Target, pyruvate kinase from Alkalihalophilus (possibly a single domain of it): MEKYTVDRIEDGQMAVLLKRDDEKISKDVSLDDLPKGISEGDILSIRFDEQGNIVQAKILKVEKEAALKKANDLLEKLRNKNKKS

Starting nanobody, numbered sequentially along the chain: EVQLQASGGGLVQAGGSLRLSCAASGSISIFDVVAWYRQSPGKERELVAKSDGGIKTYADSVKGRFTISNDAAKNTVDLQMNSLKPEDTAVYYCNAKRYISNPDIVEILRVWGQGTQVTVSS

A model of the two together, with the target as the first chain:
Amino acid sequence: MEKYTVDRIEDGQMAVLLKRDDEKISKDVSLDDLPKGISEGDILSIRFDEQGNIVQAKILKVEKEAALKKANDLLEKLRNKNKKS
Amino acid sequence: EVQLQASGGGLVQAGGSLRLSCAASGSISIFDVVAWYRQSPGKERELVAKSDGGIKTYADSVKGRFTISNDAAKNTVDLQMNSLKPEDTAVYYCNAKRYISNPDIVEILRVWGQGTQVTVSS
């Protein structure tokens, strides 16, 4: 399975996906092939068959939430350092 | 893991009828959307008929001639094709989608079946 970020959604029908390990690689994919409730910035794990069809796609909520938690933890440490200073 | 098998294709004269069946190796009722597509040589695959939560939609070229139906007892989704025309000649494929949406998991699973040839002679 390969990981992609939803860069943008066009006309409510298509998503532009960027490959997370090489953002020079993009794919235009119909929303009909993706989970419901896709938002820009979502991280997807996608499996393709040998013909290039999407046969499975997951929204990786844990990875998105983990990145957000790391950012919030850093902000909290900076806030606590400033209060004690 | 779940496999789909399309059957019922063949050679038929214009004006004739065929019934295609899409059988699943597991329960077909787990899928939210089941659809029939077709592909003619040199053309892109096109949607023919779709059943989405019991709501049925058809391509304009087949409305009034084709009927999609679910048969839970037979574990199939069928396509009844009446008043066939030479332009209906194509390989027909069934496809199924399942959406999973709960607090822990949001995903789509999509399964494509092997095709069945339909040839309509004039």

All structures and binding outcomes here are predictions from modeled interfaces, not measurements.

## Mutant 1

Val106Asn, in the nanobody's CDR3, is predicted to leave binding about the same. Both residues pair backbone to backbone with target Ile59 and pack against it. The new amide hydrogen-bonds to the backbone of target Lys36, but valine's packing on Lys61 is lost, so the effects may cancel. The starting design stays.

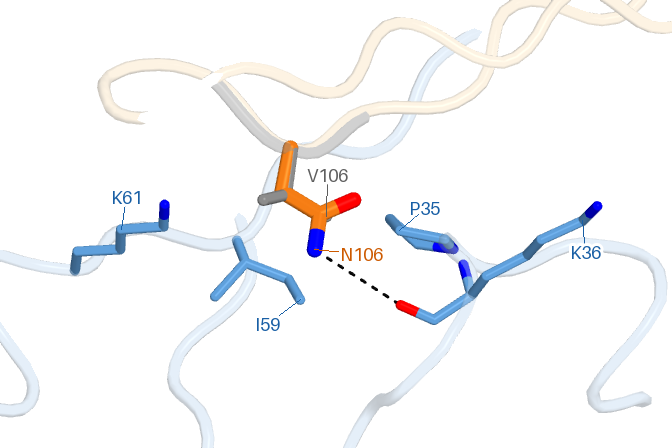
Val106Asn near target Lys36, Ile59 and Lys61, with the old side chain gray, the new one orange and target residues blue. In every panel, a dashed line is a polar contact in that particular model; only those that persist from model to model count as bonds in the text.

## Mutant 2

Pro103Gln with Arg110Tyr, both in CDR3, is expected to give a much weaker binder. Pro103 only grazes target Lys61, whereas Arg110 forms a salt bridge with target Asp33 and a backbone hydrogen bond with Val55. The mutant cannot be placed reliably on the target, so there are no new contacts to interpret. Neither mutation is kept.

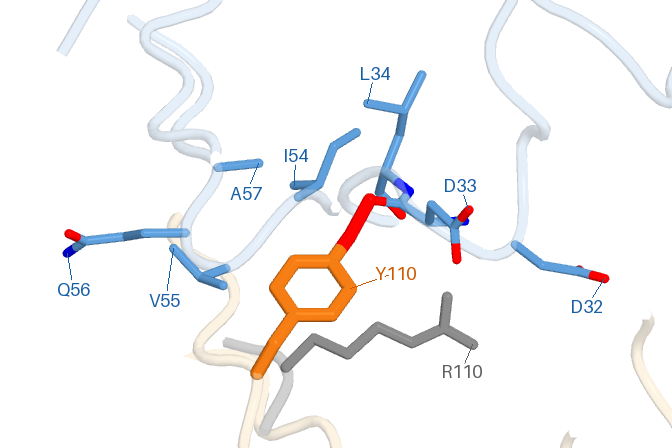
Arg110Tyr near target Asp33, Ile54 and Val55.

## Mutant 3

Leu109Asn in CDR3 is predicted to strengthen binding. Leucine rests against Gln56 on a target strand, and asparagine hydrogen-bonds to it instead. Pairing two amides plausibly suits this polar spot, and the mutant becomes the best design so far.

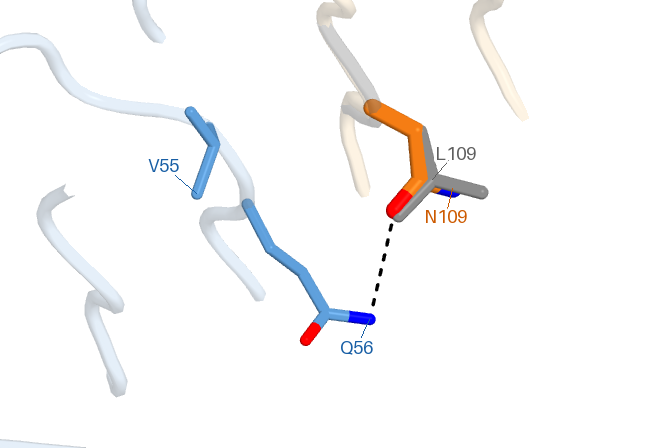
Leu109Asn beside target Val55 and Gln56.

## Mutant 4

Adding Val106Asn and Arg110Met is predicted to strengthen binding greatly. Asn106 again reaches the backbone of target Lys36. Met110 gives up the salt bridge with target Asp33 and packs against Asp33, Ile54 and Val55, keeping the backbone bond to Val55. Nearby, binder Lys97 trades its hydrogen bond to the target's Asp32 backbone for packing.

A flexible, nonpolar side chain seems well suited to Ile54 and Val55, and Val106Asn did little earlier. Still, methionine is not tested alone, so the gain belongs to the pair. Both carry forward.

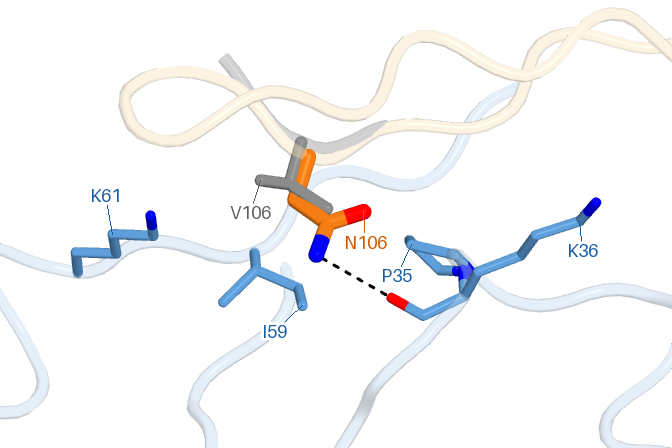
Val106Asn near target Pro35, Lys36 and Ile59.

## Mutant 5

With Tyr99Ser in CDR3, a far weaker binder is expected. In the best design so far, tyrosine hydrogen-bonds to the backbone of target Asp32 and lies against Lys36. Serine, probably too short to span this loop, hardly reaches Lys36. The nanobody shifts and makes some new contacts, but its Lys50 loses a salt bridge to Asp32 and its Arg45 loses a hydrogen bond to Asn53. Tyr99 stays.

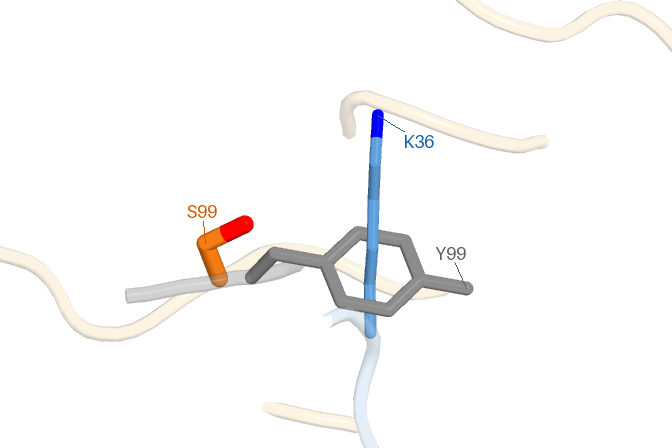
Tyr99Ser near target Lys36, with the old binder laid onto the new pose.

## Mutant 6

Asn106Asp plus Met110Gln is predicted to weaken binding sharply. Asp106 gains a salt bridge with target Lys61 but loses the hydrogen bond to Lys36. The more polar Gln110 keeps only the backbone bond to target Val55, with none of methionine's packing. The pose also moves, breaking binder Lys50's salt bridge. Either mutation could be responsible, and both are dropped.

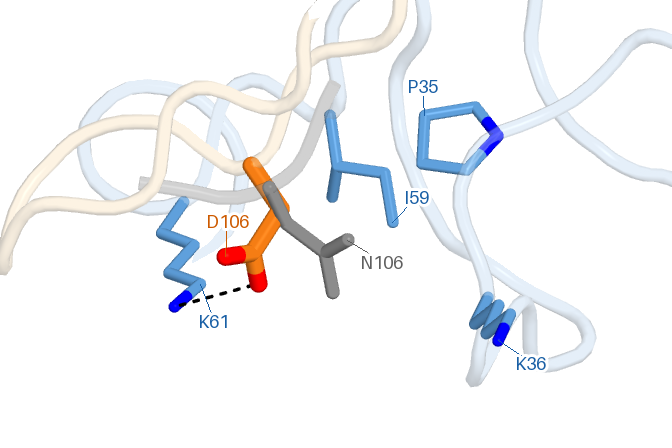
Asn106Asp near target Lys36, Ile59 and Lys61.

## Mutant 7

Ile105Gly in CDR3 is expected to make a stronger binder. The contacts do not explain why: isoleucine has no stable partner, and glycine merely brushes target Lys58 and Ile59. Binder Asn106 even loses its packing on Ile59, and Asn109 its hydrogen bond to Gln56. Glycine may let the loop adopt a more comfortable backbone shape. This is now the best design so far.

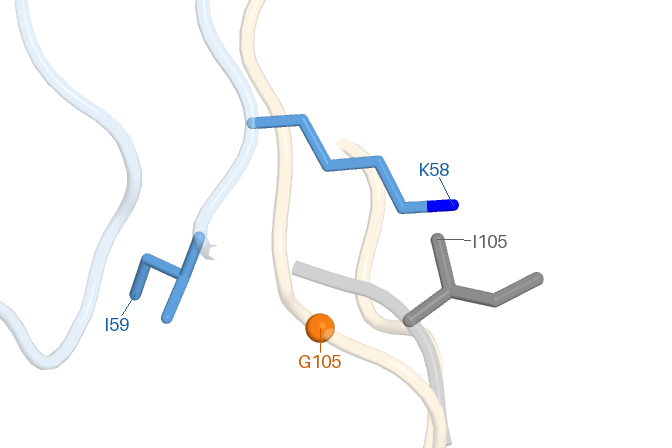
Ile105Gly beside target Lys58 and Ile59.

## Mutant 8

Together, Ile108Met and Asn109Asp are predicted to weaken binding. In CDR3, Ile108 nestles among target Asp33, Leu34, Pro35 and Ala57. Methionine keeps the backbone bond to Ala57 but no longer packs on it, and binder Met110 loses contact with Ile54. Asp109 does hydrogen-bond to target Gln56. A branched side chain may fit better at 108, though the added charge could also matter. Neither is retained.

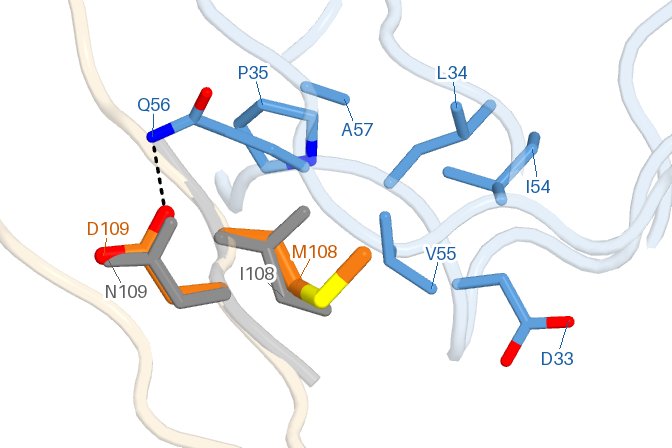
Ile108Met and Asn109Asp near target Leu34, Pro35, Gln56 and Ala57.

## Mutant 9

A much weaker binder is expected from Lys97Thr with Asp104Val, both in CDR3. Lys97 packs on target Asp32 and forms a salt bridge with Asp33, while the short, neutral threonine holds neither. Position 104 goes from glancing contacts to a backbone hydrogen bond with target Glu63 as the pose shifts. Losing a positive charge beside two aspartates is a plausible cause, though it is not isolated. The pair is discarded.

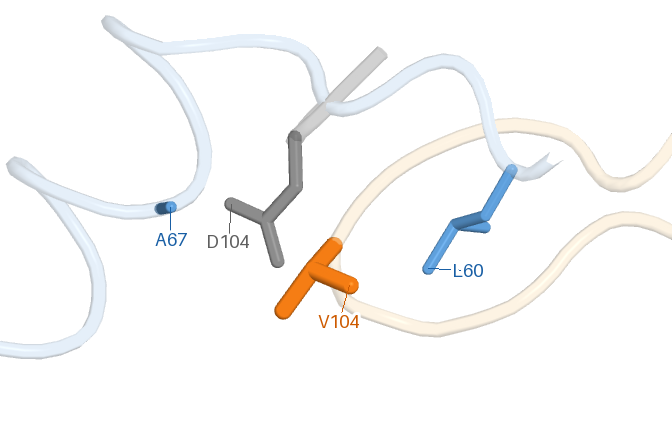
Asp104Val near target Leu60 and Ala67, with the old binder laid onto the new pose.

## Mutant 10

Met110Tyr alone is predicted to weaken binding severely. The contacts give no clear reason, since tyrosine still packs on target Asp33, Ile54 and Val55 and adds hydrogen bonds to Asp33. The rigid ring may be awkward to accommodate, which would also fit mutant 2. Methionine remains.

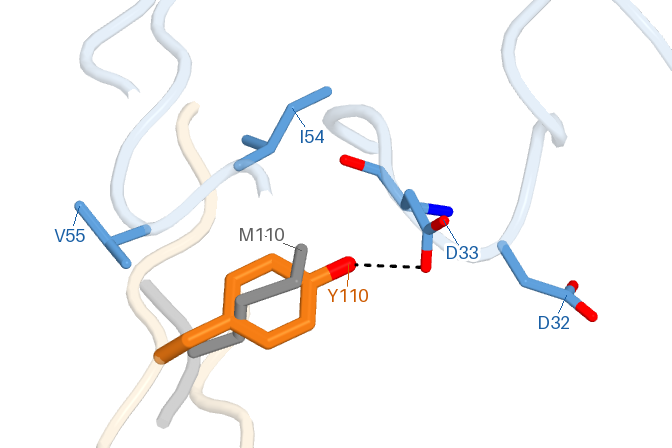
Met110Tyr among target Asp33, Ile54 and Val55.

## Mutant 11

For Met110Ser, predicted binding is essentially unchanged. Serine keeps the backbone bond and packing with target Val55 but loses Asp33 and Ile54. Methionine's broader packing therefore looks dispensable, and part of mutant 4's gain may have come from removing arginine. The best design so far keeps Met110.

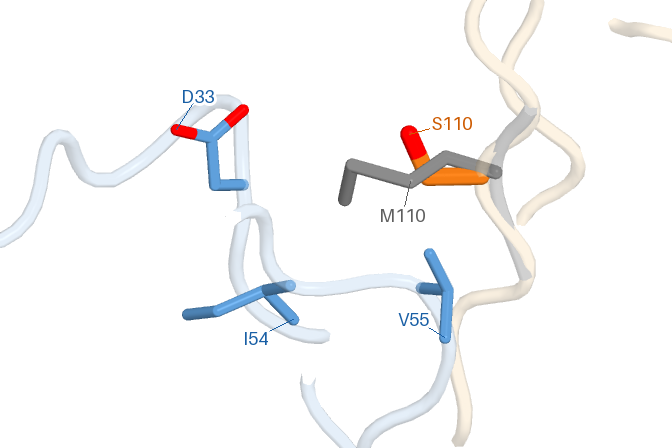
Met110Ser beside target Asp33, Ile54 and Val55.

## Mutant 12

Tyr99Arg combined with Ile108Val is expected to be a weaker binder. Arginine still packs on target Lys36, but it puts two positive charges close together and lacks tyrosine's hydrogen bond to Asp32. The smaller Val108 packs on target Leu34 and Pro35 but no longer on Asp33 or Ala57. Both mutations are set aside.

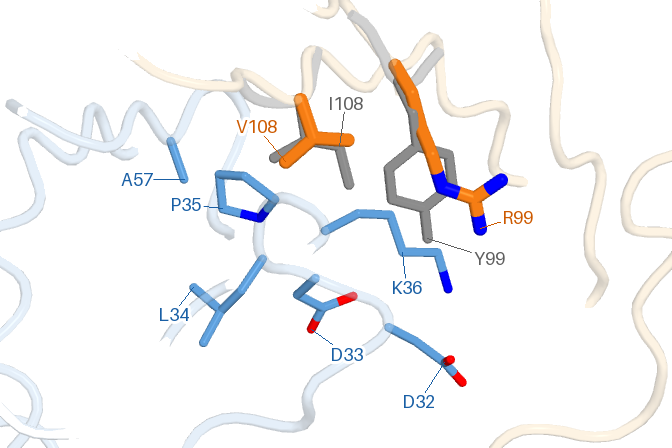
Ile108Val and Tyr99Arg near target Asp32, Leu34, Pro35 and Lys36.

## Mutant 13

Glu107Ala with Ile108Val makes little difference to predicted binding. At CDR3 position 107, alanine packs on target Lys58 as glutamate does, so the charge seems unnecessary. Val108 loses Asp33 but here keeps its packing on Ala57. Tolerance of valine points toward Arg99 as the likelier problem in mutant 12. Neither mutation is adopted.

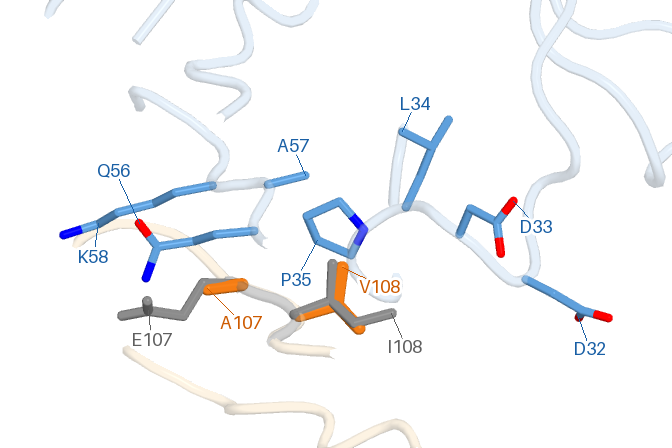
Ile108Val and Glu107Ala near target Leu34, Pro35, Ala57 and Lys58.

## Mutant 14

Lys50Tyr in CDR2, together with Glu107Leu, is predicted to weaken binding. Tyrosine cannot replace lysine's salt bridge with target Asp32 and finds no lasting contact, while Leu107 still packs on target Lys58. The missing charge pair is the more likely cause, although the two are not separated. Lys50 and Glu107 stay.

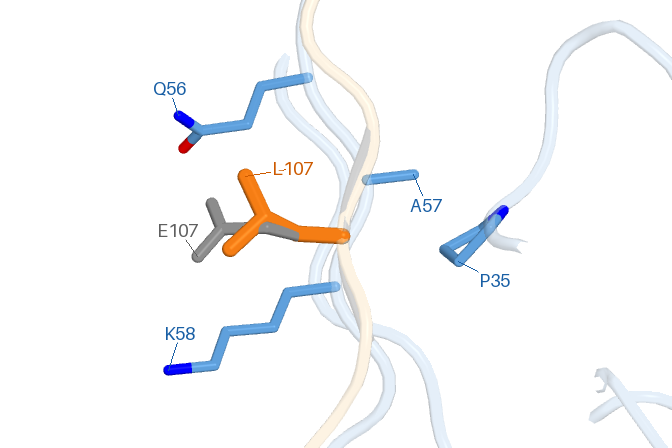
Glu107Leu beside target Gln56 and Lys58.

## Mutant 15

Lys97Ala with Met110Ser is expected to bind more weakly. Alanine loses lysine's hold on target Asp32 and Asp33, and binder Tyr99 loses its hydrogen bond to Asp32. Ser110 keeps its Val55 contacts. Because serine alone changed little, the drop probably comes from removing Lys97. The mutant is not kept.

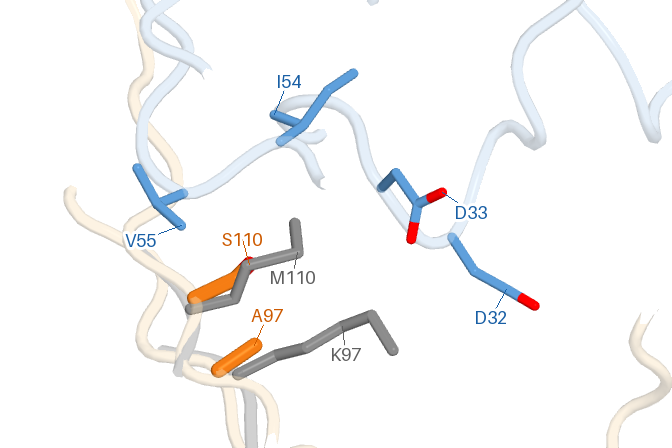
Met110Ser and Lys97Ala near target Asp32, Asp33 and Val55.

## Mutant 16

Tyr99Glu plus Met110Gly is predicted to weaken binding drastically. No trustworthy pose emerges, so any explanation is tentative. The pair removes the ring lying against target Lys36 and the side chain covering Ile54 and Val55, and may bring a negative charge near Asp32. Both are dropped.

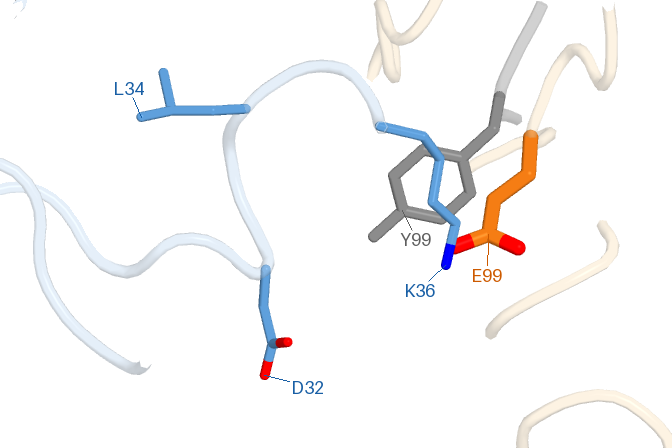
Tyr99Glu near target Asp32, Leu34 and Lys36, with the mutant laid onto the earlier design's pose.

## Mutant 17

Reverting with Asn109Leu is expected to give a comparable binder. Asparagine now only skims target Val55 and Gln56, and leucine packs on Gln56. Asparagine's earlier advantage may have depended on the hydrogen bond that disappeared with Ile105Gly. Asn109 remains in place.

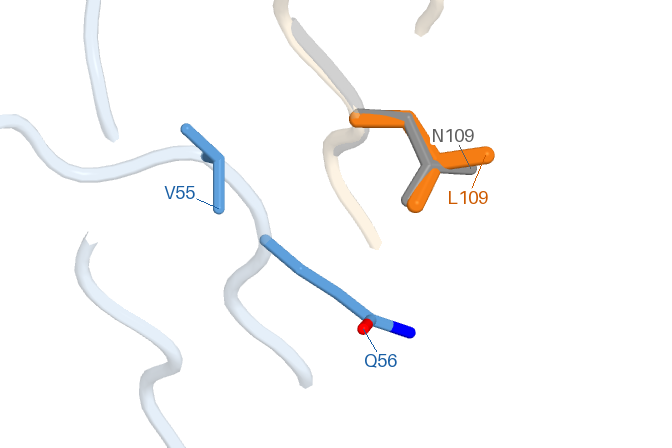
Asn109Leu beside target Val55 and Gln56.

## Mutant 18

Glu107Ile neither strengthens nor weakens predicted binding appreciably. Isoleucine packs on target Lys58, like every residue tried here, and binder Asn109 regains its hydrogen bond to Gln56 without evident benefit. This tolerance supports Lys50Tyr as the liability in mutant 14. Glu107 is kept.

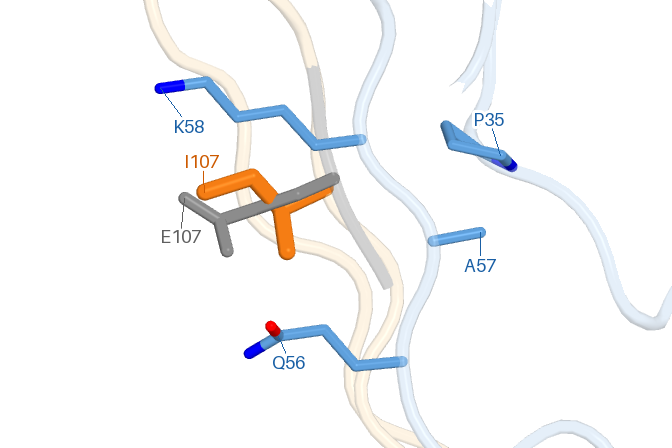
Glu107Ile beside target Gln56 and Lys58.

## What the target wants

The best design overall is mutant 7, which carries Ile105Gly, Val106Asn, Leu109Asn and Arg110Met. It has a confidently modeled interface and is expected to be a much stronger binder than the starting nanobody.

Final sequence: EVQLQASGGGLVQAGGSLRLSCAASGSISIFDVVAWYRQSPGKERELVAKSDGGIKTYADSVKGRFTISNDAAKNTVDLQMNSLKPEDTAVYYCNAKRYISNPDGNEINMVWGQGTQVTVSS

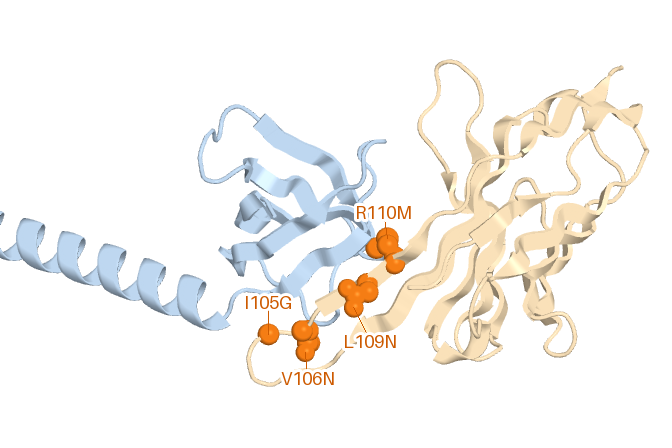
The final complex, with the target pale blue, the binder pale orange and side chains that differ from the start as orange spheres.

The predictions favor a CDR3 that runs along the target's strand, with binder positions 106, 108 and 110 making backbone hydrogen bonds to Ile59, Ala57 and Val55. At 108 they favor a branched hydrophobic residue, isoleucine or valine, against target Leu34 and Pro35. Methionine or serine suits 110, glycine suits 105, and asparagine at 106 reaches the target's Lys36 backbone. Positions 107 and 109 are more forgiving.

Facing the target's acidic Asp32 and Asp33, the predictions favor lysines at binder positions 50 and 97, with Tyr99 spanning Asp32 and Lys36. Framework Arg45 and Trp112 contact target Asn53, though neither is tested by mutation.

They argue against removing either lysine, making 99 small or charged, or placing tyrosine at 110. An extra hydrogen bond or salt bridge does not by itself mean stronger predicted binding.